# Designing a minibinder against a predicted pPIWI-associating nuclease group 2 domain-containing protein

Target sequence: MSEIDEEKAQDLKERIVRILRATDVSTTDAWQDLSVLSFNTVVDSLETFEDEIFVTDKHFFGPILWHVTLNYDDDDGGITISESFPGKFEGELSDDGGTITVSQVTADTSSFYK

Starting binder: MRGLILATIRLVRREGVSPEEYKELIRELEDVVDPARRNRDWKEAGEEIYRRMERGEITTVREVIRELELVKAALANN

Predicted starting complex, target first:
Amino acid sequence: MSEIDEEKAQDLKERIVRILRATDVSTTDAWQDLSVLSFNTVVDSLETFEDEIFVTDKHFFGPILWHVTLNYDDDDGGITISESFPGKFEGELSDDGGTITVSQVTADTSSFYK
Amino acid sequence: MRGLILATIRLVRREGVSPEEYKELIRELEDVVDPARRNRDWKEAGEEIYRRMERGEITTVREVIRELELVKAALANN
């Protein structure tokens, strides 16, 4: 792979990360699994790793690590728990490569229920 | 209501629950905790569930859900 092709691939991954981090979590499938864990779940941060993003043809995917705060508040005082859950994202590039669409964002909360 | 919440979460962590059962539990718990913020009868009912848990009279997630449902039925009366 030429140096130019590697630079274009890295630029693409950086653009994917930027779009992913700008995504409103409340619109994703991940929120369905995260929001139910407490009275008021807050997503503190989302981590993703550019070197683990794979692009094959017009399809891309990669891992996510969710950092959340679980709130079980009442008037007597707050109960909070910090948790982290793995997840993943995937999406597609347009036919001309000019549009990046993230089509699925998930969280795996199975560890919470053990 | 802090005691009830903590005791319930500890019970879930010890026994392991299905996601569906946990969602039911958290919904029922919030439905009692929320009115208890402004209503003494709801607060006392929730505190009694906690005391029964501490005495070993309520020991499973299904029992906690059932007790929360009973509080709602008794106090959300028309």

The structures here were modelled rather than measured, so read every effect on binding as a prediction.

## Round 1: Arg2 to Glu, Leu6 to Arg, Ile9 to Leu, Asn78 to Gln

In the binder's first helix, Arg2 hydrogen-bonded to target Asp74 and Gly78 and, like Leu6, touched Ile79. Binder Ile9 met target Tyr72, while Asn78 had no steady partner. These substitutions likely made a tighter binder, which became the running best.

Glu2, Arg6 and Leu9 all touched target Ile79, and binder Arg38 gained a salt bridge to Asp75 as Arg37 disengaged. Fuller coverage of greasy Ile79 may have helped, though no substitution was isolated.

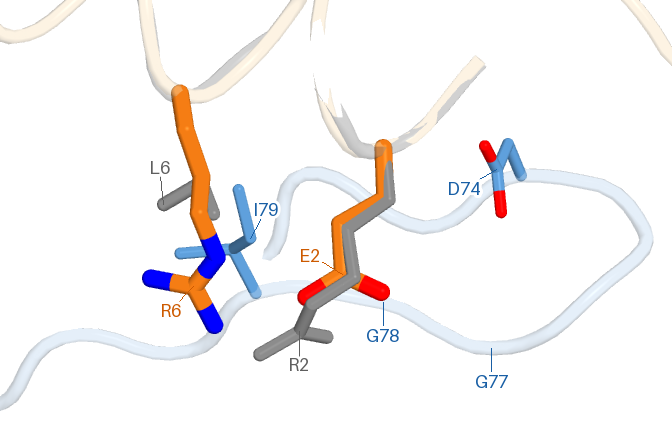
Arg2 to Glu and Leu6 to Arg near target Asp74 and Ile79, with old side chains gray, new ones orange and target residues blue. Dashes in these pictures mark polar contacts in a single prediction; the description keeps to bonds found in a majority of the models.

## Round 2: Ser18 to Phe, Ile26 to Gln

Binder loop residue Ser18 grazed target Tyr113, and Ile26, in the second helix, lay against Phe39 and Tyr72. Think of this pair as a large predicted downgrade.

Phe18 found no steady partner. Gln26 hydrogen-bonded to the target backbone at Val36 and Ser38 but left Tyr72. Burying an amide beside aromatic rings may have cost more than those bonds repaid.

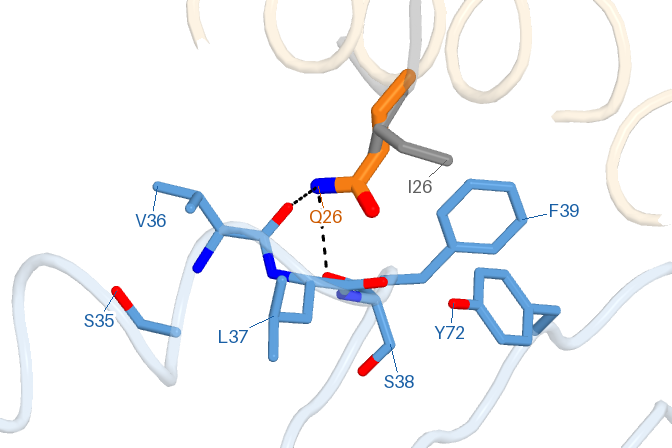
Ile26 to Gln beside target Val36, Ser38, Phe39 and Tyr72.

## Round 3: Pro35 to Asn, Arg37 to Lys, Ile58 to Val, Glu69 to Lys

None of these binder residues steadily touched the target. Replacing them made the modelled interaction stronger, and all were carried forward.

Only Lys37 reached the target, at Asp75, while binder Arg38 lost its salt bridge there. Lysine suits that acidic loop, and removing a mid-helix proline may have steadied the binder, but the contacts alone do not explain the gain.

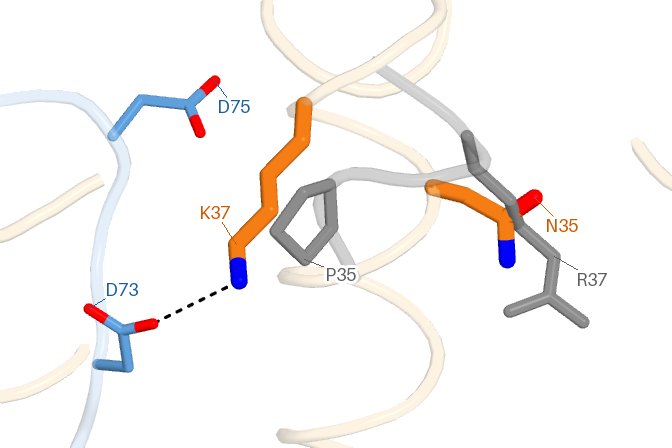
Arg37 to Lys and Pro35 to Asn near target Asp73 and Asp75, with the old binder overlaid on the new pose.

## Round 4: Glu2 to Tyr, Glu30 to Leu

Binder Glu2 touched target Ile79 and bonded through its backbone to Asp74, while Glu30 rested against Phe39. The variant was predicted to be a much weaker binder.

It could not be placed reliably on the target, leaving the cause unclear. Tyrosine may have crowded the acidic loop.

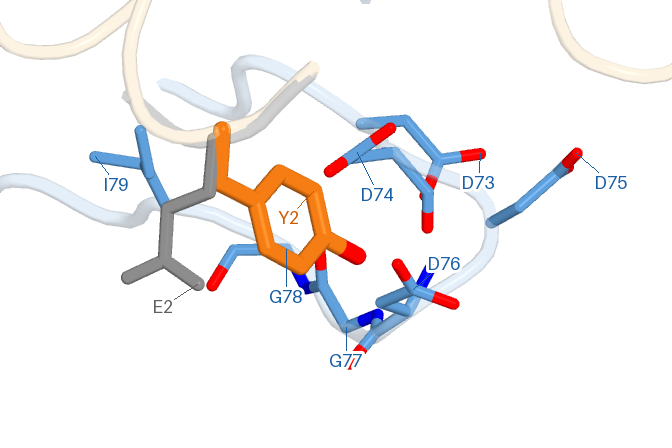
Glu2 to Tyr, overlaid on the earlier pose near target Asp74 and Ile79.

## Round 5: Leu29 to Met, Glu30 to Lys

Both residues, in the binder's second helix, touched target Phe39. The pair likely made the binder neither tighter nor looser, and the running best stood.

Both newcomers still met Phe39. Because even a charge reversal was tolerated, position 30 probably offered the ring mainly its carbon stem.

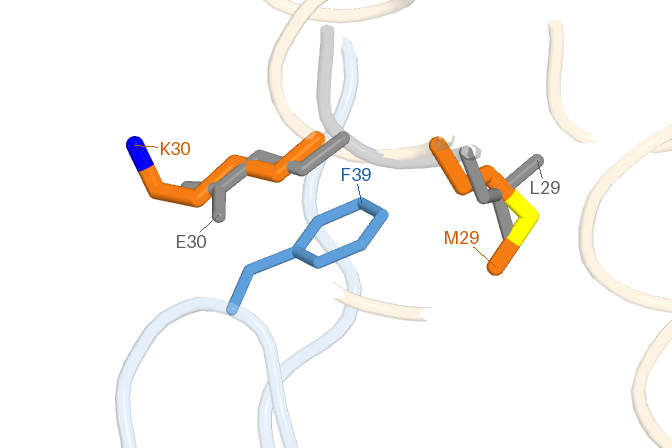
Leu29 to Met and Glu30 to Lys beside target Phe39.

## Round 6: Met1 to Arg, Ser18 to Pro, Leu29 to Ala, Val33 to Leu

Binder Met1 touched target Asp74, Ser18 brushed Tyr113, and Leu29 and Val33 covered Phe39. This set amounted to a steep downgrade in expected binding.

No dependable arrangement emerged. Shrinking one neighbor of Phe39 while enlarging another may have spoiled the fit.

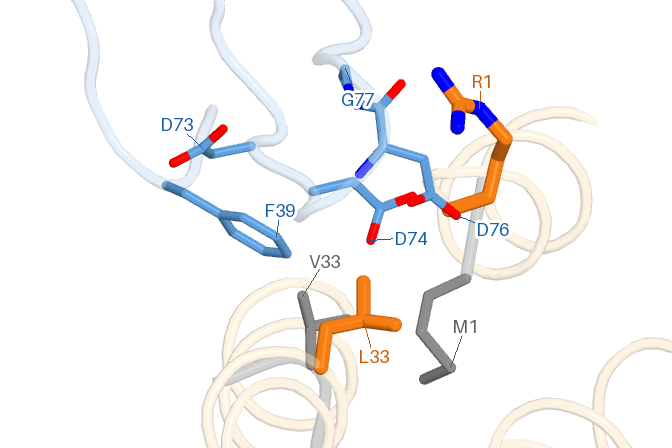
Val33 to Leu and Met1 to Arg, overlaid on the earlier pose near target Phe39 and Asp74.

## Round 7: Pro19 to Ala, Tyr22 to Arg, Leu29 to Ile, Val33 to Pro

Binder Tyr22 nestled among target Leu37, Phe112 and Tyr113, hydrogen-bonding to Tyr72 and the Leu37 backbone. Binder Pro19 touched target Tyr113, and Leu29 and Val33 met Phe39. The substitutions made the predicted interaction far weaker.

The binder's placement became uncertain. Arginine could have put charge in a hydrophobic pocket, and proline could have kinked the helix.

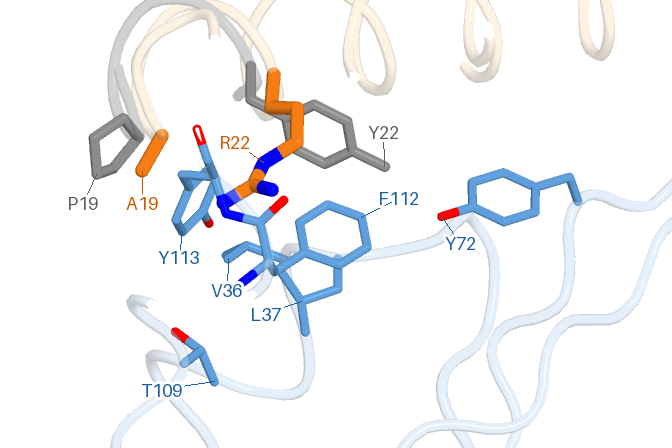
Tyr22 to Arg and Pro19 to Ala, overlaid on the earlier pose near target Leu37, Phe112 and Tyr113.

## Round 8: Pro19 to Ala, Ile26 to Ser

Binder Pro19 leaned on target Tyr113, and Ile26 on Phe39 and Tyr72. The variant was modelled as a weaker binder than the running best.

Ala19 kept its contact, but Ser26 only skimmed target Val36 and Phe39, suggesting that serine left a hydrophobic space unfilled.

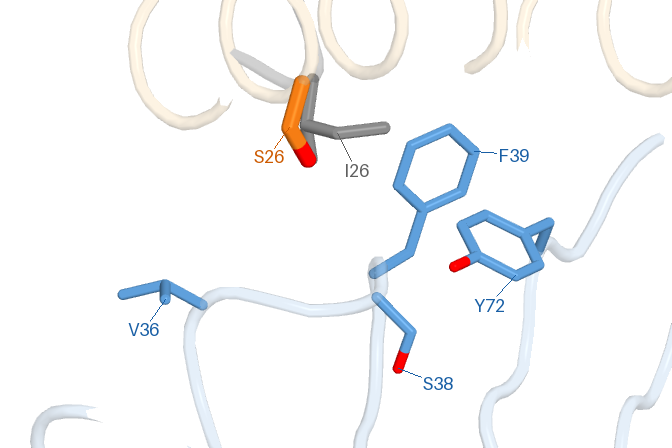
Ile26 to Ser beside target Val36, Phe39 and Tyr72.

## Round 9: Ile5 to Leu, Tyr22 to Arg, Lys23 to Gln, Val33 to Leu

Binder Ile5 touched target Tyr72 and Ile79, Tyr22 filled its pocket, Lys23 met Val36, and Val33 met Phe39. The changes likely made a far looser binder.

The model offered no trustworthy complex. Arg22 and Leu33 had each appeared in an earlier setback, so either could have been responsible.

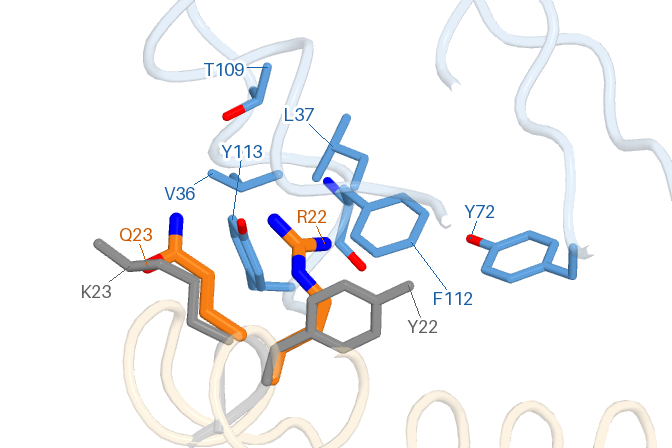
Tyr22 to Arg and Lys23 to Gln, overlaid on the earlier pose near target Val36, Leu37 and Phe112.

## Round 10: Met1 to Leu, Pro19 to Phe

Binder Met1 lay against target Asp74, and Pro19, at the start of the second helix, touched only Tyr113. The pair was a predicted upgrade and became the running best.

Leu1 bonded through its backbone to target Asp74, and Phe19 spanned Asp33, Val36 and Tyr113. Binder Val12 and Val17 settled against target Tyr113 and Arg13 against Phe112, although Ile26 left Tyr72. The larger ring plausibly tied this end of the interface together.

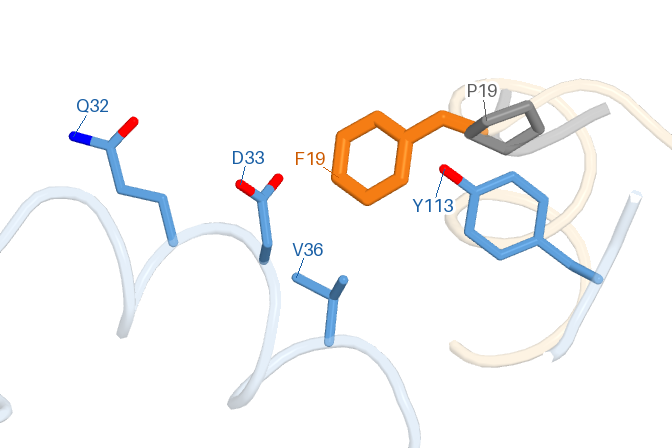
Pro19 to Phe among target Asp33, Val36 and Tyr113.

## Round 11: Leu29 to Met, Val33 to Ala, Lys37 to Asp, Lys43 to Val

Binder Leu29 and Val33 touched target Phe39, with Val33 also reaching Asp74. Binder Lys37 and Lys43 now formed salt bridges to target Asp73 and Asp75, respectively. The substitutions made the computed interaction much weaker.

Phe39 remained in contact, but both bridges vanished, as did the binder's backbone bonds to Asp74. Binder Asp37 sat near target Asp73 and Asp74, probably replacing attraction with repulsion.

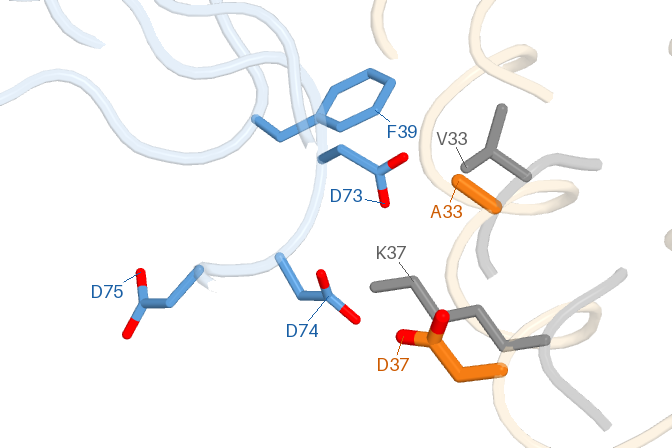
Lys37 to Asp and Val33 to Ala near target Phe39, Asp73 and Asp74.

## Round 12: Phe19 to Ala, Leu29 to Met

Binder Phe19 bridged target Asp33, Val36 and Tyr113, while Leu29 touched Phe39. This variant was expected to be a weaker binder.

Ala19 retained only Tyr113, and binder Val12 and Val17 no longer lay against that ring. Met29 kept its contact and had been tolerated in round 5, so losing phenylalanine was the likelier cause.

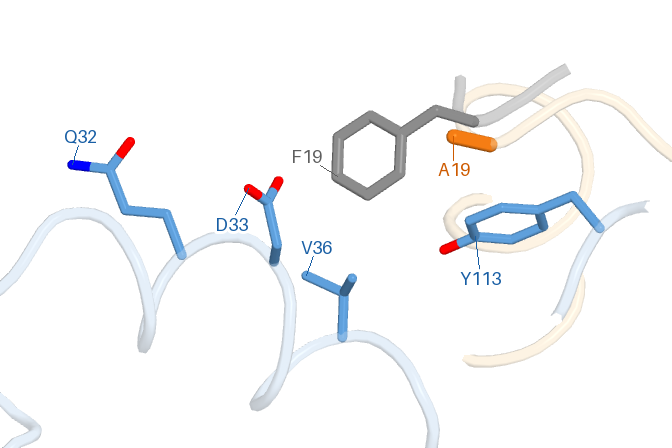
Phe19 to Ala beside target Asp33, Val36 and Tyr113.

## Round 13: Arg6 to Asn, Leu9 to Tyr, Tyr22 to Gln, Ile26 to Tyr

Binder Arg6 touched target Ile79, Leu9 met Tyr72, Tyr22 occupied its pocket, and Ile26 lay against Ser38 and Phe39. The set likely loosened binding greatly.

No convincing docking remained. The new tyrosines may have crowded the interface, while glutamine could not mimic the lost ring.

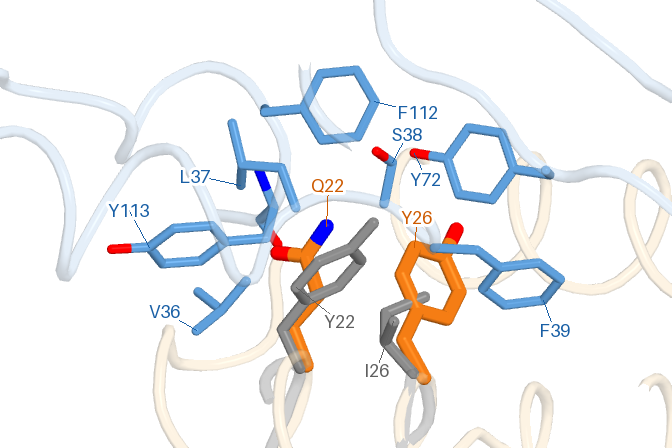
Tyr22 to Gln and Ile26 to Tyr, overlaid on the earlier pose near target Leu37, Phe39 and Tyr72.

## Round 14: Glu2 to Gln, Arg6 to Gln, Phe19 to Leu, Glu30 to Ala

Binder Glu2 and Arg6 flanked target Ile79, Phe19 spanned Asp33, Val36 and Tyr113, and Glu30 met Phe39. Think of these substitutions as a major predicted downgrade.

Gln6 and Ala30 kept their contacts, but Gln2 left Ile79 and Leu19 reached only Tyr113. Binder Val17 also lost its backbone bond to target Tyr113. Thinner contact at both ends probably contributed.

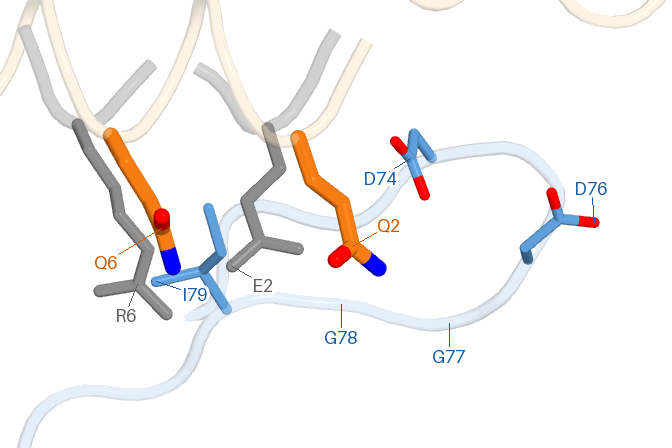
Glu2 to Gln and Arg6 to Gln near target Asp74 and Ile79.

## Round 15: Arg13 to Lys, Glu30 to Gln

Binder Arg13 rested against target Phe112, and Glu30 against Phe39. The pair made the modelled interaction far weaker.

Lys13 left Phe112 and merely grazed target Glu83, and binder Lys37 lost Asp75, although Gln30 gained a hydrogen bond to the Phe39 backbone. Arginine's flat guanidinium may suit an aromatic neighbor better, but the contacts hardly explain so large a drop.

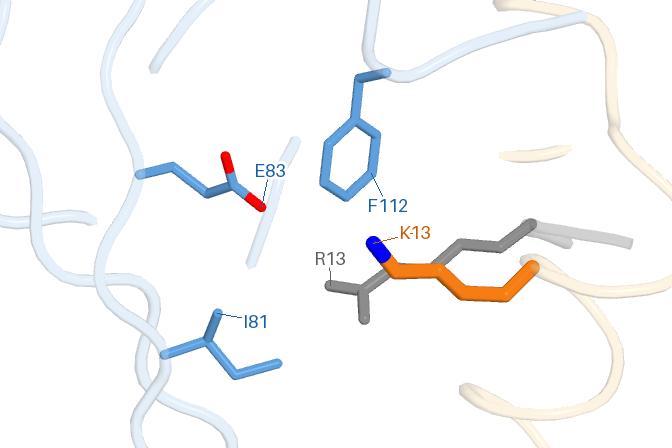
Arg13 to Lys near target Glu83 and Phe112.

## Round 16: Leu9 to Asn, Ile26 to Val

Binder Leu9 touched target Tyr72, and Ile26 met Ser38 and Phe39. The variant was predicted to be a much weaker binder.

Its position on the target was unresolved. A polar residue at 9 and a shorter one at 26 may together have eroded the hydrophobic center.

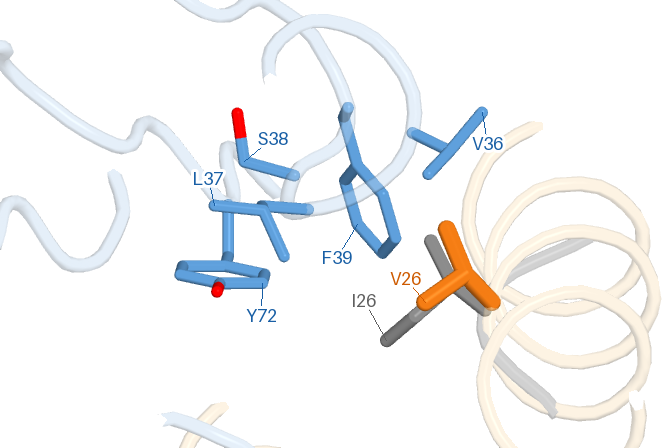
Ile26 to Val, overlaid on the earlier pose near target Ser38, Phe39 and Tyr72.

## What this target wants from a binder

The best design combined the substitutions of rounds 1, 3 and 10. It had a confidently modelled interface and was predicted to bind far better than the starting design.

Final binder: LEGLIRATLRLVRREGVSFEEYKELIRELEDVVDNAKRNRDWKEAGEEIYRRMERGEVTTVREVIRELKLVKAALANQ

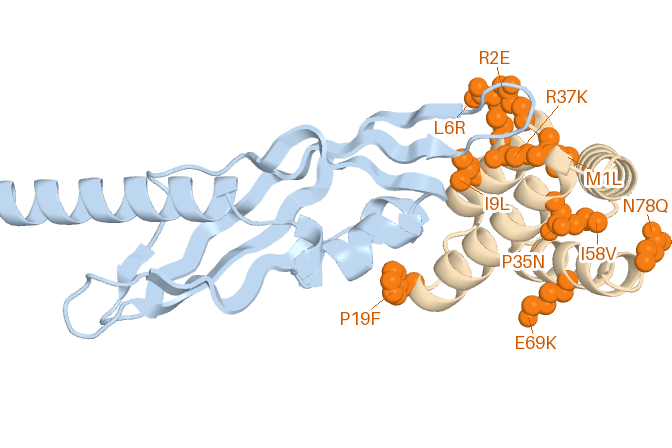
The final complex, with the target pale blue, the binder pale orange and side chains that differ from the start as orange spheres.

The predictions favor a hydrophobic center: binder Ile5 and Leu9 against target Tyr72, and Ile26, Leu29 and Val33 around Phe39. At one end, they favor aromatic binder residues at 19 and 22, supported by Arg13, against target Val36, Leu37, Phe112 and Tyr113. At the other, they favor positive side chains at binder positions 37 and 43, facing target Asp73 and Asp75.

Binder positions 29 and 30 tolerated methionine and lysine together. The predictions argue against replacing Tyr22, shrinking Phe19, making positions 9 or 26 polar, resizing Ile26, or putting an acid at 37. Since substitutions always came in groups, each preference remains an inference.